The starting design is a 65-residue minibinder that lays its first helix along a helical face of the Required for excision 1-B domain-containing protein from Euteleostomi. All structures and binding effects here are computed, and none has been measured.

Target: MTGEAVRELLQRLRALQSERVETYRLFEEGHRAYLSSAPRYDFPRYRQLVHEVTVAFSGISREVLDIAGRLRDELGRPDLAQHLARLQEREQEKLQLTAQLQLARQQAQEQPEVDTHQQEVQELKHK

Starting binder: MKKKKLKKSDQIEIIIYILLVLLAGGISRDKALEILKAFMKNSNYSDDYVDDFIDAFEDFFDDFQ

Predicted starting complex, target first:
Amino acid sequence: MTGEAVRELLQRLRALQSERVETYRLFEEGHRAYLSSAPRYDFPRYRQLVHEVTVAFSGISREVLDIAGRLRDELGRPDLAQHLARLQEREQEKLQLTAQLQLARQQAQEQPEVDTHQQEVQELKHK
Amino acid sequence: MKKKKLKKSDQIEIIIYILLVLLAGGISRDKALEILKAFMKNSNYSDDYVDDFIDAFEDFFDDFQ
């Protein structure tokens, strides 16, 4: 019974991680599509995409924290809750790098003659 | 020579959107500002441009109230 509840929560976590992968894809594809629309940048379309991405990431983060809380407080599994906290830290790091990469790509497109911008893009891609 | 006023408002809006995604993912406001300041420092943005961006960023959060 307690094992079944833990299994259900971990199954939900697996589904949330799949949603996170898809959200990253949308975030990166949306920014790339925006940059490819230069010089007639389509702000309304990009704004709508960012809204969808922010709702998705916020919802995913909220549900992961809820799962961790239930594992800790209701199911006596603070060990699993700690693993989820470490997972969230790694996901935040990945999102930070993704954002830094998008900023670097935008700068490289705006100043293509500055070689250091493209070098920064390549460095961020290998992190 | 100065095309920055059109690009400046567009750039600020896009940067704000990227920072919004960071905040939605649980990154703190201070960390998001660190990432932004490092990016702008490497890109030689003027102090006035940086200040305008920080003001826009703070205004956005005030609108959430």

On that helix, I14 and Y17 sit against a largely aromatic target patch of Y34, F43 and Y46. Binder I18, V21 and L22 continue along a surface that includes target F27, F57, L95, A99 and L103. The binder's backbone hydrogen-bonds to target S58 and Q92 near the helix end, and the second helix contributes I35 and F39. Each mutant alters the incumbent, the best binder so far.

## Mutant 1: L22M

Problem. Binder L22, in the first helix, packs against target L95 and A99. Is L22M expected to raise or lower affinity?

Solution. Neither, so the incumbent stays. Methionine keeps A99 but loses L95, and the backbone hydrogen bond from binder A24 to target S58 disappears. A flexible hydrophobic chain of similar size seems an adequate substitute.

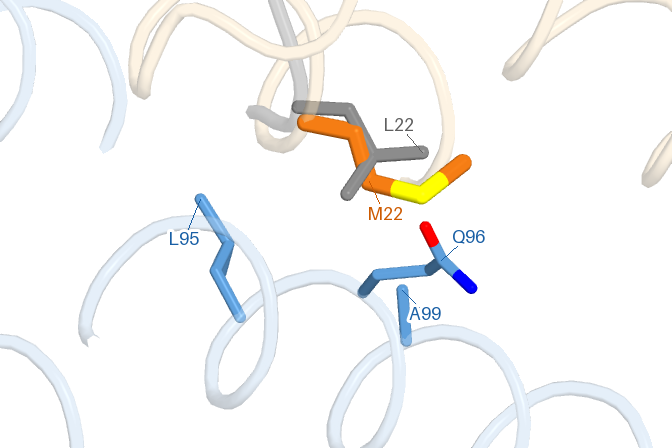
L22M beside target L95, Q96 and A99, with the old side chain gray, the new one orange and target residues blue. Here and below, any dashes link polar atoms that lie close in one sampled model; the text follows the consensus of the predictions, so the two can differ.

## Mutant 2: N44G

Problem. Binder N44 lies in a loop with no steady target contact. A colleague expects N44G to weaken binding. Do the predictions agree?

Solution. No, predicted binding is comparable, and N44 stays. Glycine makes no steady contact either, so there is probably little to lose, although binder V21 slips off target T54.

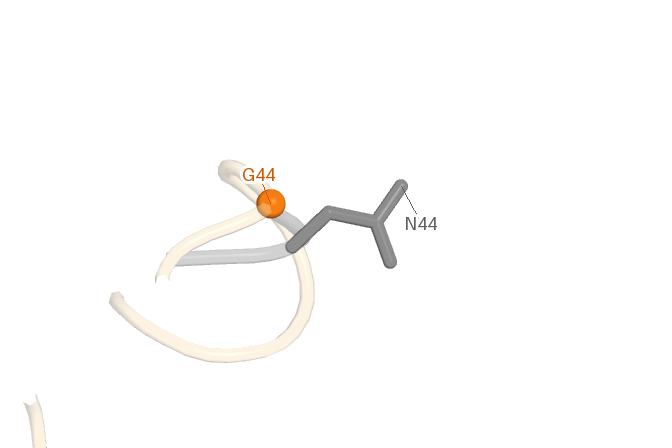
N44G, with no target residue close enough to draw.

## Mutant 3: I27V

Problem. Binder I27, in the loop after the first helix, rests on target Q92, L95 and Q96. Sort I27V by predicted binding: stronger, weaker or unchanged.

Solution. Unchanged, and the incumbent stands. Valine holds both glutamines but misses L95, while binder V21 leaves target T54. Isoleucine's extra carbon appears dispensable.

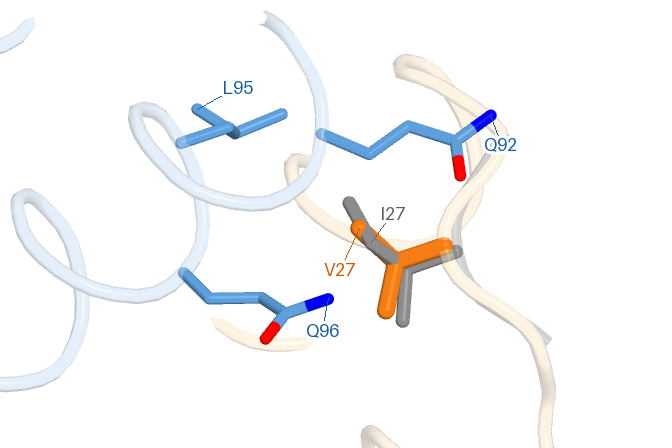
I27V with target Q92, L95 and Q96.

## Mutant 4: E13K

Problem. Binder E13, in the first helix, only grazes target F43. Is binding predicted to be better with E13K?

Solution. No, about the same, so E13 remains. Lysine finds no steady partner, and tolerance of the reversed charge suggests that this position contributes little.

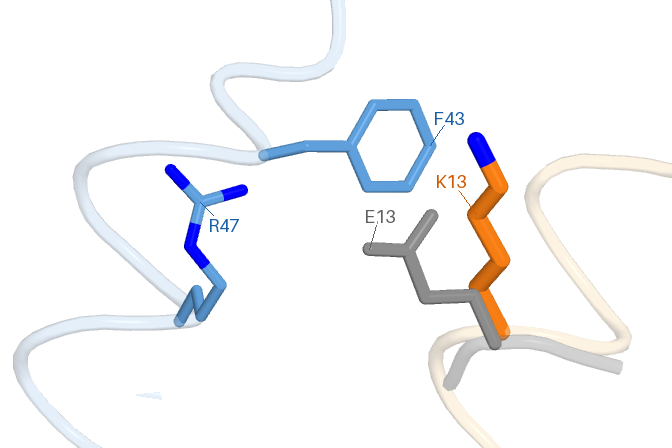
E13K with target F43 and R47.

## Mutant 5: I35A

Problem. Binder I35, in the second helix, leans on target Q96. What is the expected binding outcome of I35A?

Solution. Probably improved binding, and this mutant becomes the incumbent. Alanine hardly reaches Q96, but binder L22 and F39 now pack against it, and binder I18 gains target F27. Binder I27 gives up target L95, and F39 gives up target Q107. Removing a branched side chain beside a polar glutamine may let the neighbours settle more favorably.

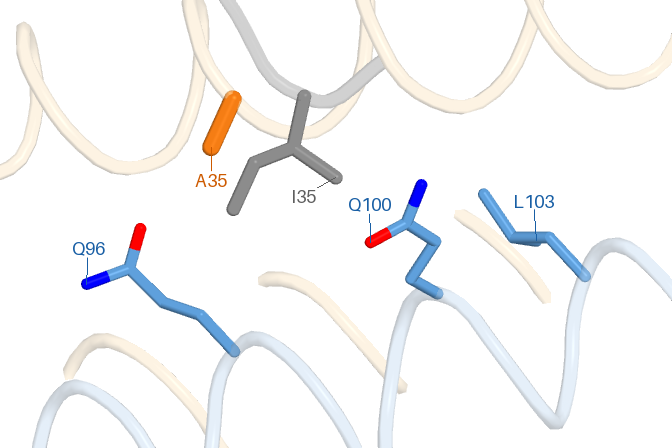
I35A with target Q96, Q100 and L103.

## Mutant 6: A24Q

Problem. Near the end of the first helix, binder A24 touches target T54 and S58 and shares a backbone hydrogen bond with S58. Should A24Q enhance or reduce predicted affinity?

Solution. It is expected to reduce it greatly, and is discarded. No reliable bound arrangement emerges. Where the backbones come this close, there is probably no room for glutamine.

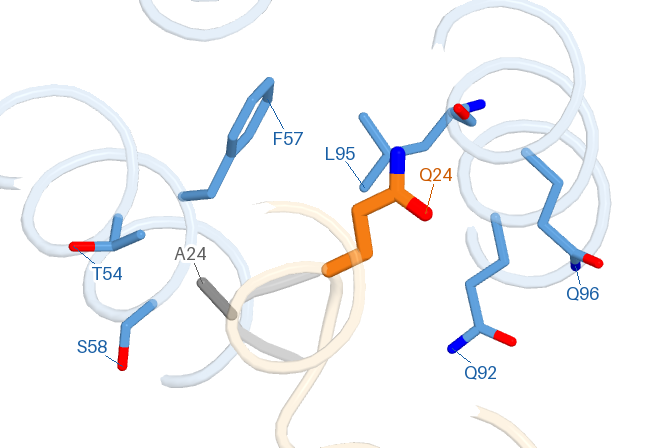
A24Q laid onto the earlier design's pose, with target T54, F57, S58, Q92, L95 and Q96.

## Mutant 7: A24F

Problem. A24F replaces the same alanine, against target T54 and S58, with an aromatic ring. My colleague predicts poorer binding than the incumbent's. What is your opinion?

Solution. Your colleague matches the prediction: binding is far poorer, and A24 stays. Again the model cannot place the binder with confidence. Since polar and hydrophobic replacements both fare badly, size is the likely obstacle.

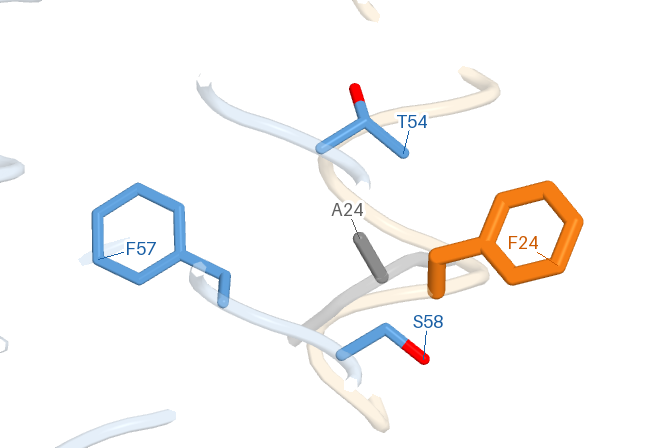
A24F with target T54, F57 and S58.

## Mutant 8: L36W

Problem. Binder L36, in the second helix, lightly brushes target A99 and L103. Does L36W belong with the predicted stronger, weaker or unchanged binders?

Solution. The weaker ones, by a wide margin, so it is dropped. Tryptophan does pack on A99 and L103, but binder L6, I18 and F39 lose target Q106, F27 and Q96, respectively. The large ring may win its contacts by displacing the rest of the interface.

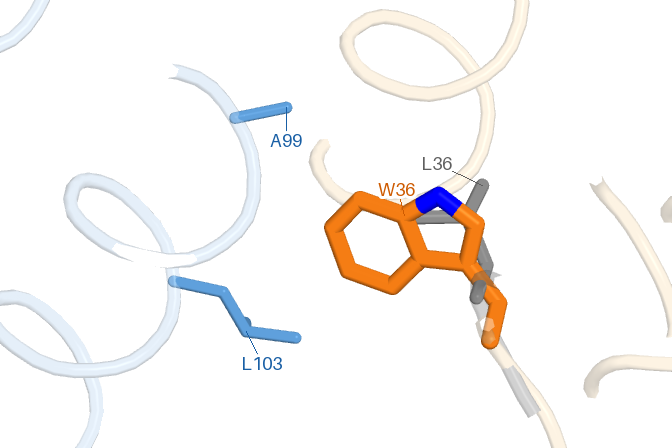
L36W with target A99 and L103.

## Mutant 9: Y17P

Problem. Midway along the first helix, binder Y17 packs against target F43, Y46, R47 and V50. Does the modelled binder bind better with Y17P?

Solution. No, far worse, and Y17 is kept. The complex has no dependable pose. Proline removes the ring and lacks the amide hydrogen a helix needs, so it probably harms both packing and fold.

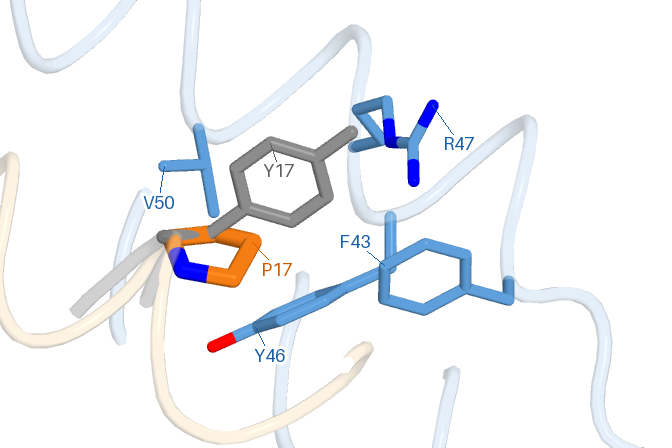
Y17P with target F43, Y46, R47 and V50.

## Mutant 10: G26H

Problem. Binder G26, just past the first helix, hydrogen-bonds through its backbone to target Q92. What should we expect of G26H?

Solution. Probably much diminished binding, leaving the incumbent in place. How this mutant would sit is uncertain. Glycine can adopt backbone angles that other residues resist, and histidine may distort the turn or crowd the target.

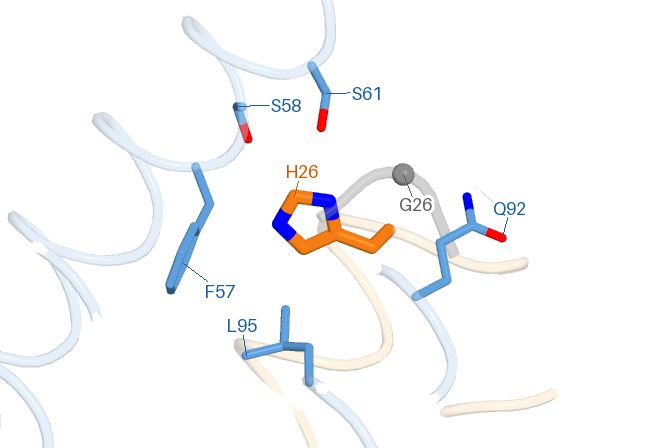
G26H with target F57, S58, S61, Q92 and L95.

## Mutant 11: L6I

Problem. Binder L6, in the N-terminal loop, contacts target Y34, Y41, Q106 and E110, with a backbone hydrogen bond to E110. Is L6I expected to be affinity-enhancing or affinity-reducing?

Solution. It is expected to be neither, so L6 stays. Isoleucine loses Y34 and Q106 but retains Y41, E110 and the hydrogen bond, which may be the more important interactions.

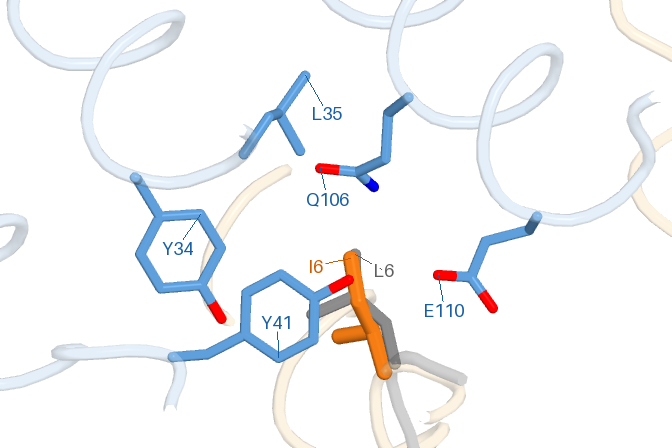
L6I with target Y34, L35, Y41, Q106 and E110.

## Mutant 12: L22F

Problem. In the incumbent, binder L22 nestles against target L95, Q96 and A99. Is my colleague right to expect weaker binding from L22F?

Solution. Yes, predicted binding is far weaker, and leucine is retained. No convincing complex forms in the model. Methionine was tolerated earlier, so the site seems to accept a pliable chain but not a broad, rigid ring.

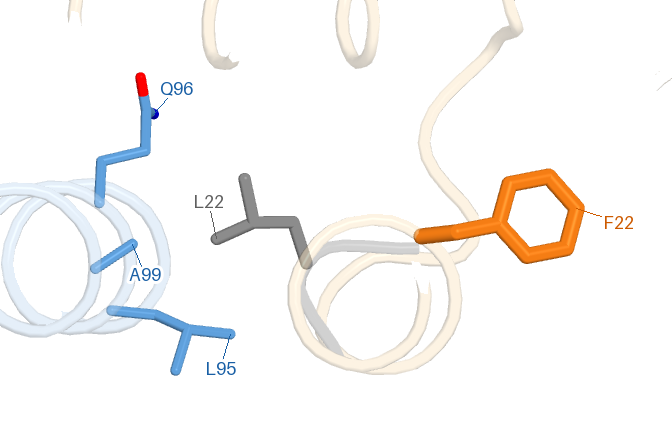
L22F laid onto the earlier design's pose, with target L95, Q96 and A99.

## Mutant 13: G25N

Problem. Binder G25 ends the first helix, just skimming target F57, S61, Q92 and L95. Classify G25N as a predicted gain, loss or tie in binding.

Solution. A large loss, so it is set aside. The binder's placement becomes unreliable. Those faint contacts probably reflect a close fit around a residue with no side chain, leaving no space for asparagine.

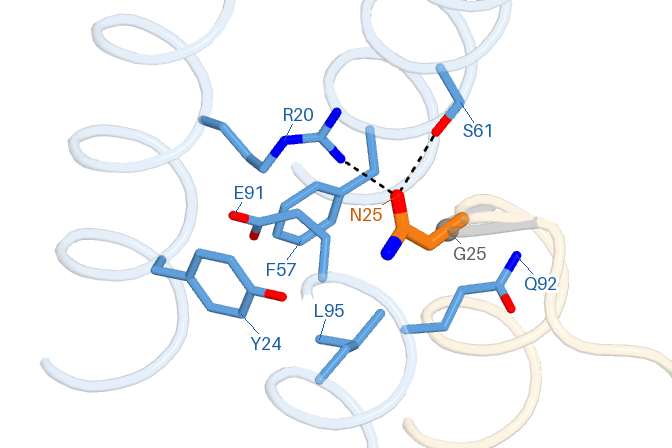
G25N with target residues including F57, S61, Q92 and L95.

## Mutant 14: I14V

Problem. Binder I14, in the first helix, sits among target Y34, F43, Y46 and Q106. Is the binder predicted to hold the target better with I14V?

Solution. Yes, better, and I14V joins I35A in the incumbent. Valine keeps the same partners. Binder Q11 gains a backbone hydrogen bond to target Q106, and binder M40 reaches target L103. Binder F39 trades target Q96 and A99 for L124, while binder N44 leaves target H117. The shorter side chain may fit the aromatic patch more comfortably, letting the binder reseat.

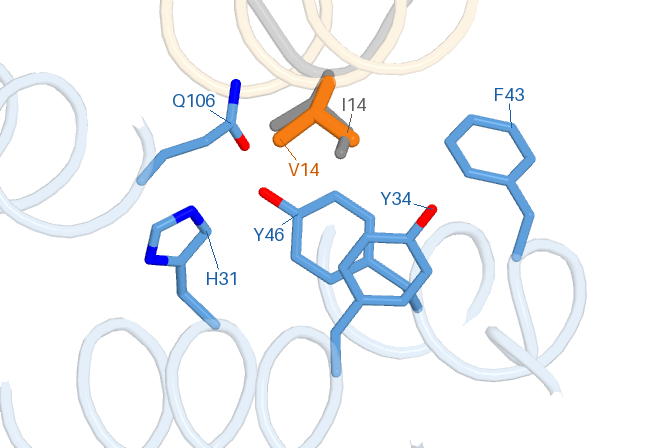
I14V with target H31, Y34, F43, Y46 and Q106.

## Mutant 15: K7R

Problem. Binder K7, in the N-terminal loop, has no lasting target contact. What binding outcome is expected for K7R?

Solution. Probably diminished binding, so K7 stays. Arginine has no steady partner either. Elsewhere, binder F39, M40 and S43 lose target L124, L103 and E120, respectively, while gains include a salt bridge from binder E13 to target R47. The contacts do not explain why so mild a swap has this effect.

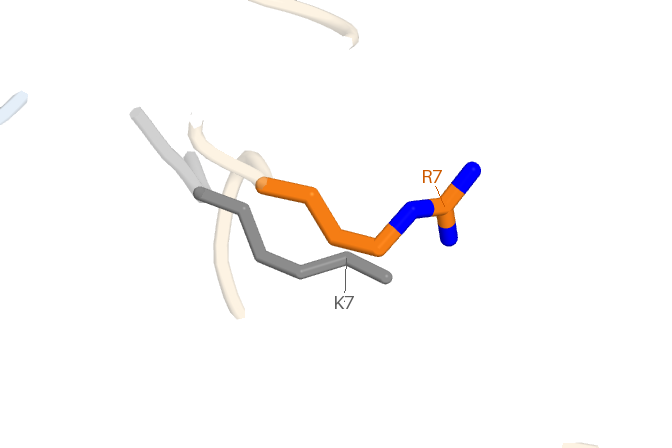
K7R, with no target residue near enough to show.

## Mutant 16: Y17L

Problem. Binder Y17 now packs against target F43, R47 and V50 and hydrogen-bonds to R47. Is Y17L expected to strengthen or weaken affinity?

Solution. It is expected to weaken it sharply, and is rejected. Leucine touches target Y46, R47 and V50 but loses F43 and the hydrogen bond. The bond from binder Q11 to target Q106 also goes, and a new salt bridge between binder E13 and target R47 does not compensate. Leucine suits helices, unlike proline, so tyrosine's ring and hydroxyl probably matter in themselves.

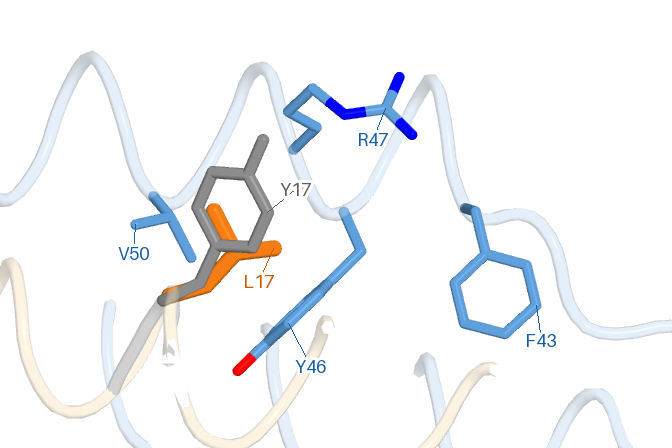
Y17L with target F43, Y46, R47 and V50.

## Mutant 17: F39L

Problem. Binder F39, in the second helix, lies against target Q100, L103, E120 and L124. A colleague thinks F39L will bind more poorly. Does the computation concur?

Solution. Yes, predicted binding is much poorer, and F39 remains. Leucine packs only on target A99 and Q100. Binder I18 and L22 lose target L103 and A99, respectively, and binder L6 loses its hydrogen bond to target E110. Leucine probably cannot span the surface that the ring covers.

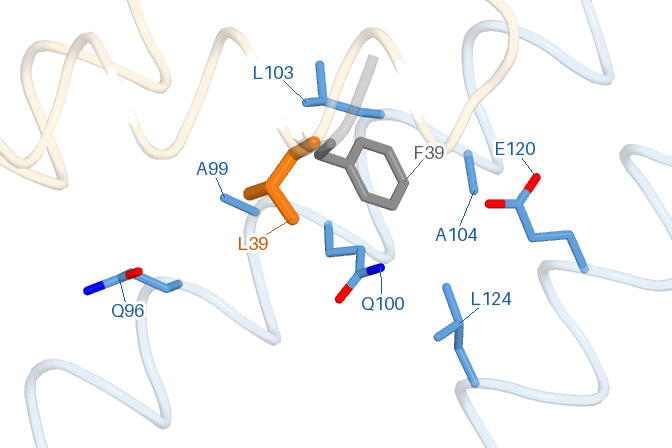
F39L with target Q96, A99, Q100, L103, A104, E120 and L124.

## The resulting design

The best design overall is I35A+I14V, predicted to bind far better than the start, with a confidently modelled interface.

Final binder: MKKKKLKKSDQIEVIIYILLVLLAGGISRDKALEALKAFMKNSNYSDDYVDDFIDAFEDFFDDFQ

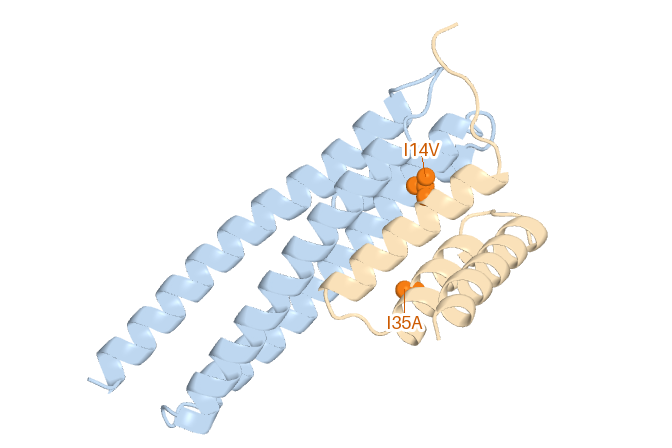
The whole final complex, with the target pale blue, the binder pale orange and the side chains that differ from the start as orange spheres.

The predictions favor a closely fitted hydrophobic helix. At binder position 14, valine suits target Y34, F43 and Y46 better than isoleucine. Position 17 wants tyrosine against target F43 and R47, and position 22 wants leucine or perhaps methionine near target L95 and A99. Binder I18 and V21, never varied, fill the stretch between. On the second helix, the predictions favor alanine at 35 and phenylalanine at 39, the latter reaching target L103 and L124.

Binder A24, G25 and G26 should stay small, letting the backbone approach target S58 and Q92. Binder positions 6, 13, 27 and 44 tolerate the changes tried. The predictions argue against large rings at 22 and 36, proline or leucine at 17, leucine at 39 and, for unclear reasons, arginine at 7.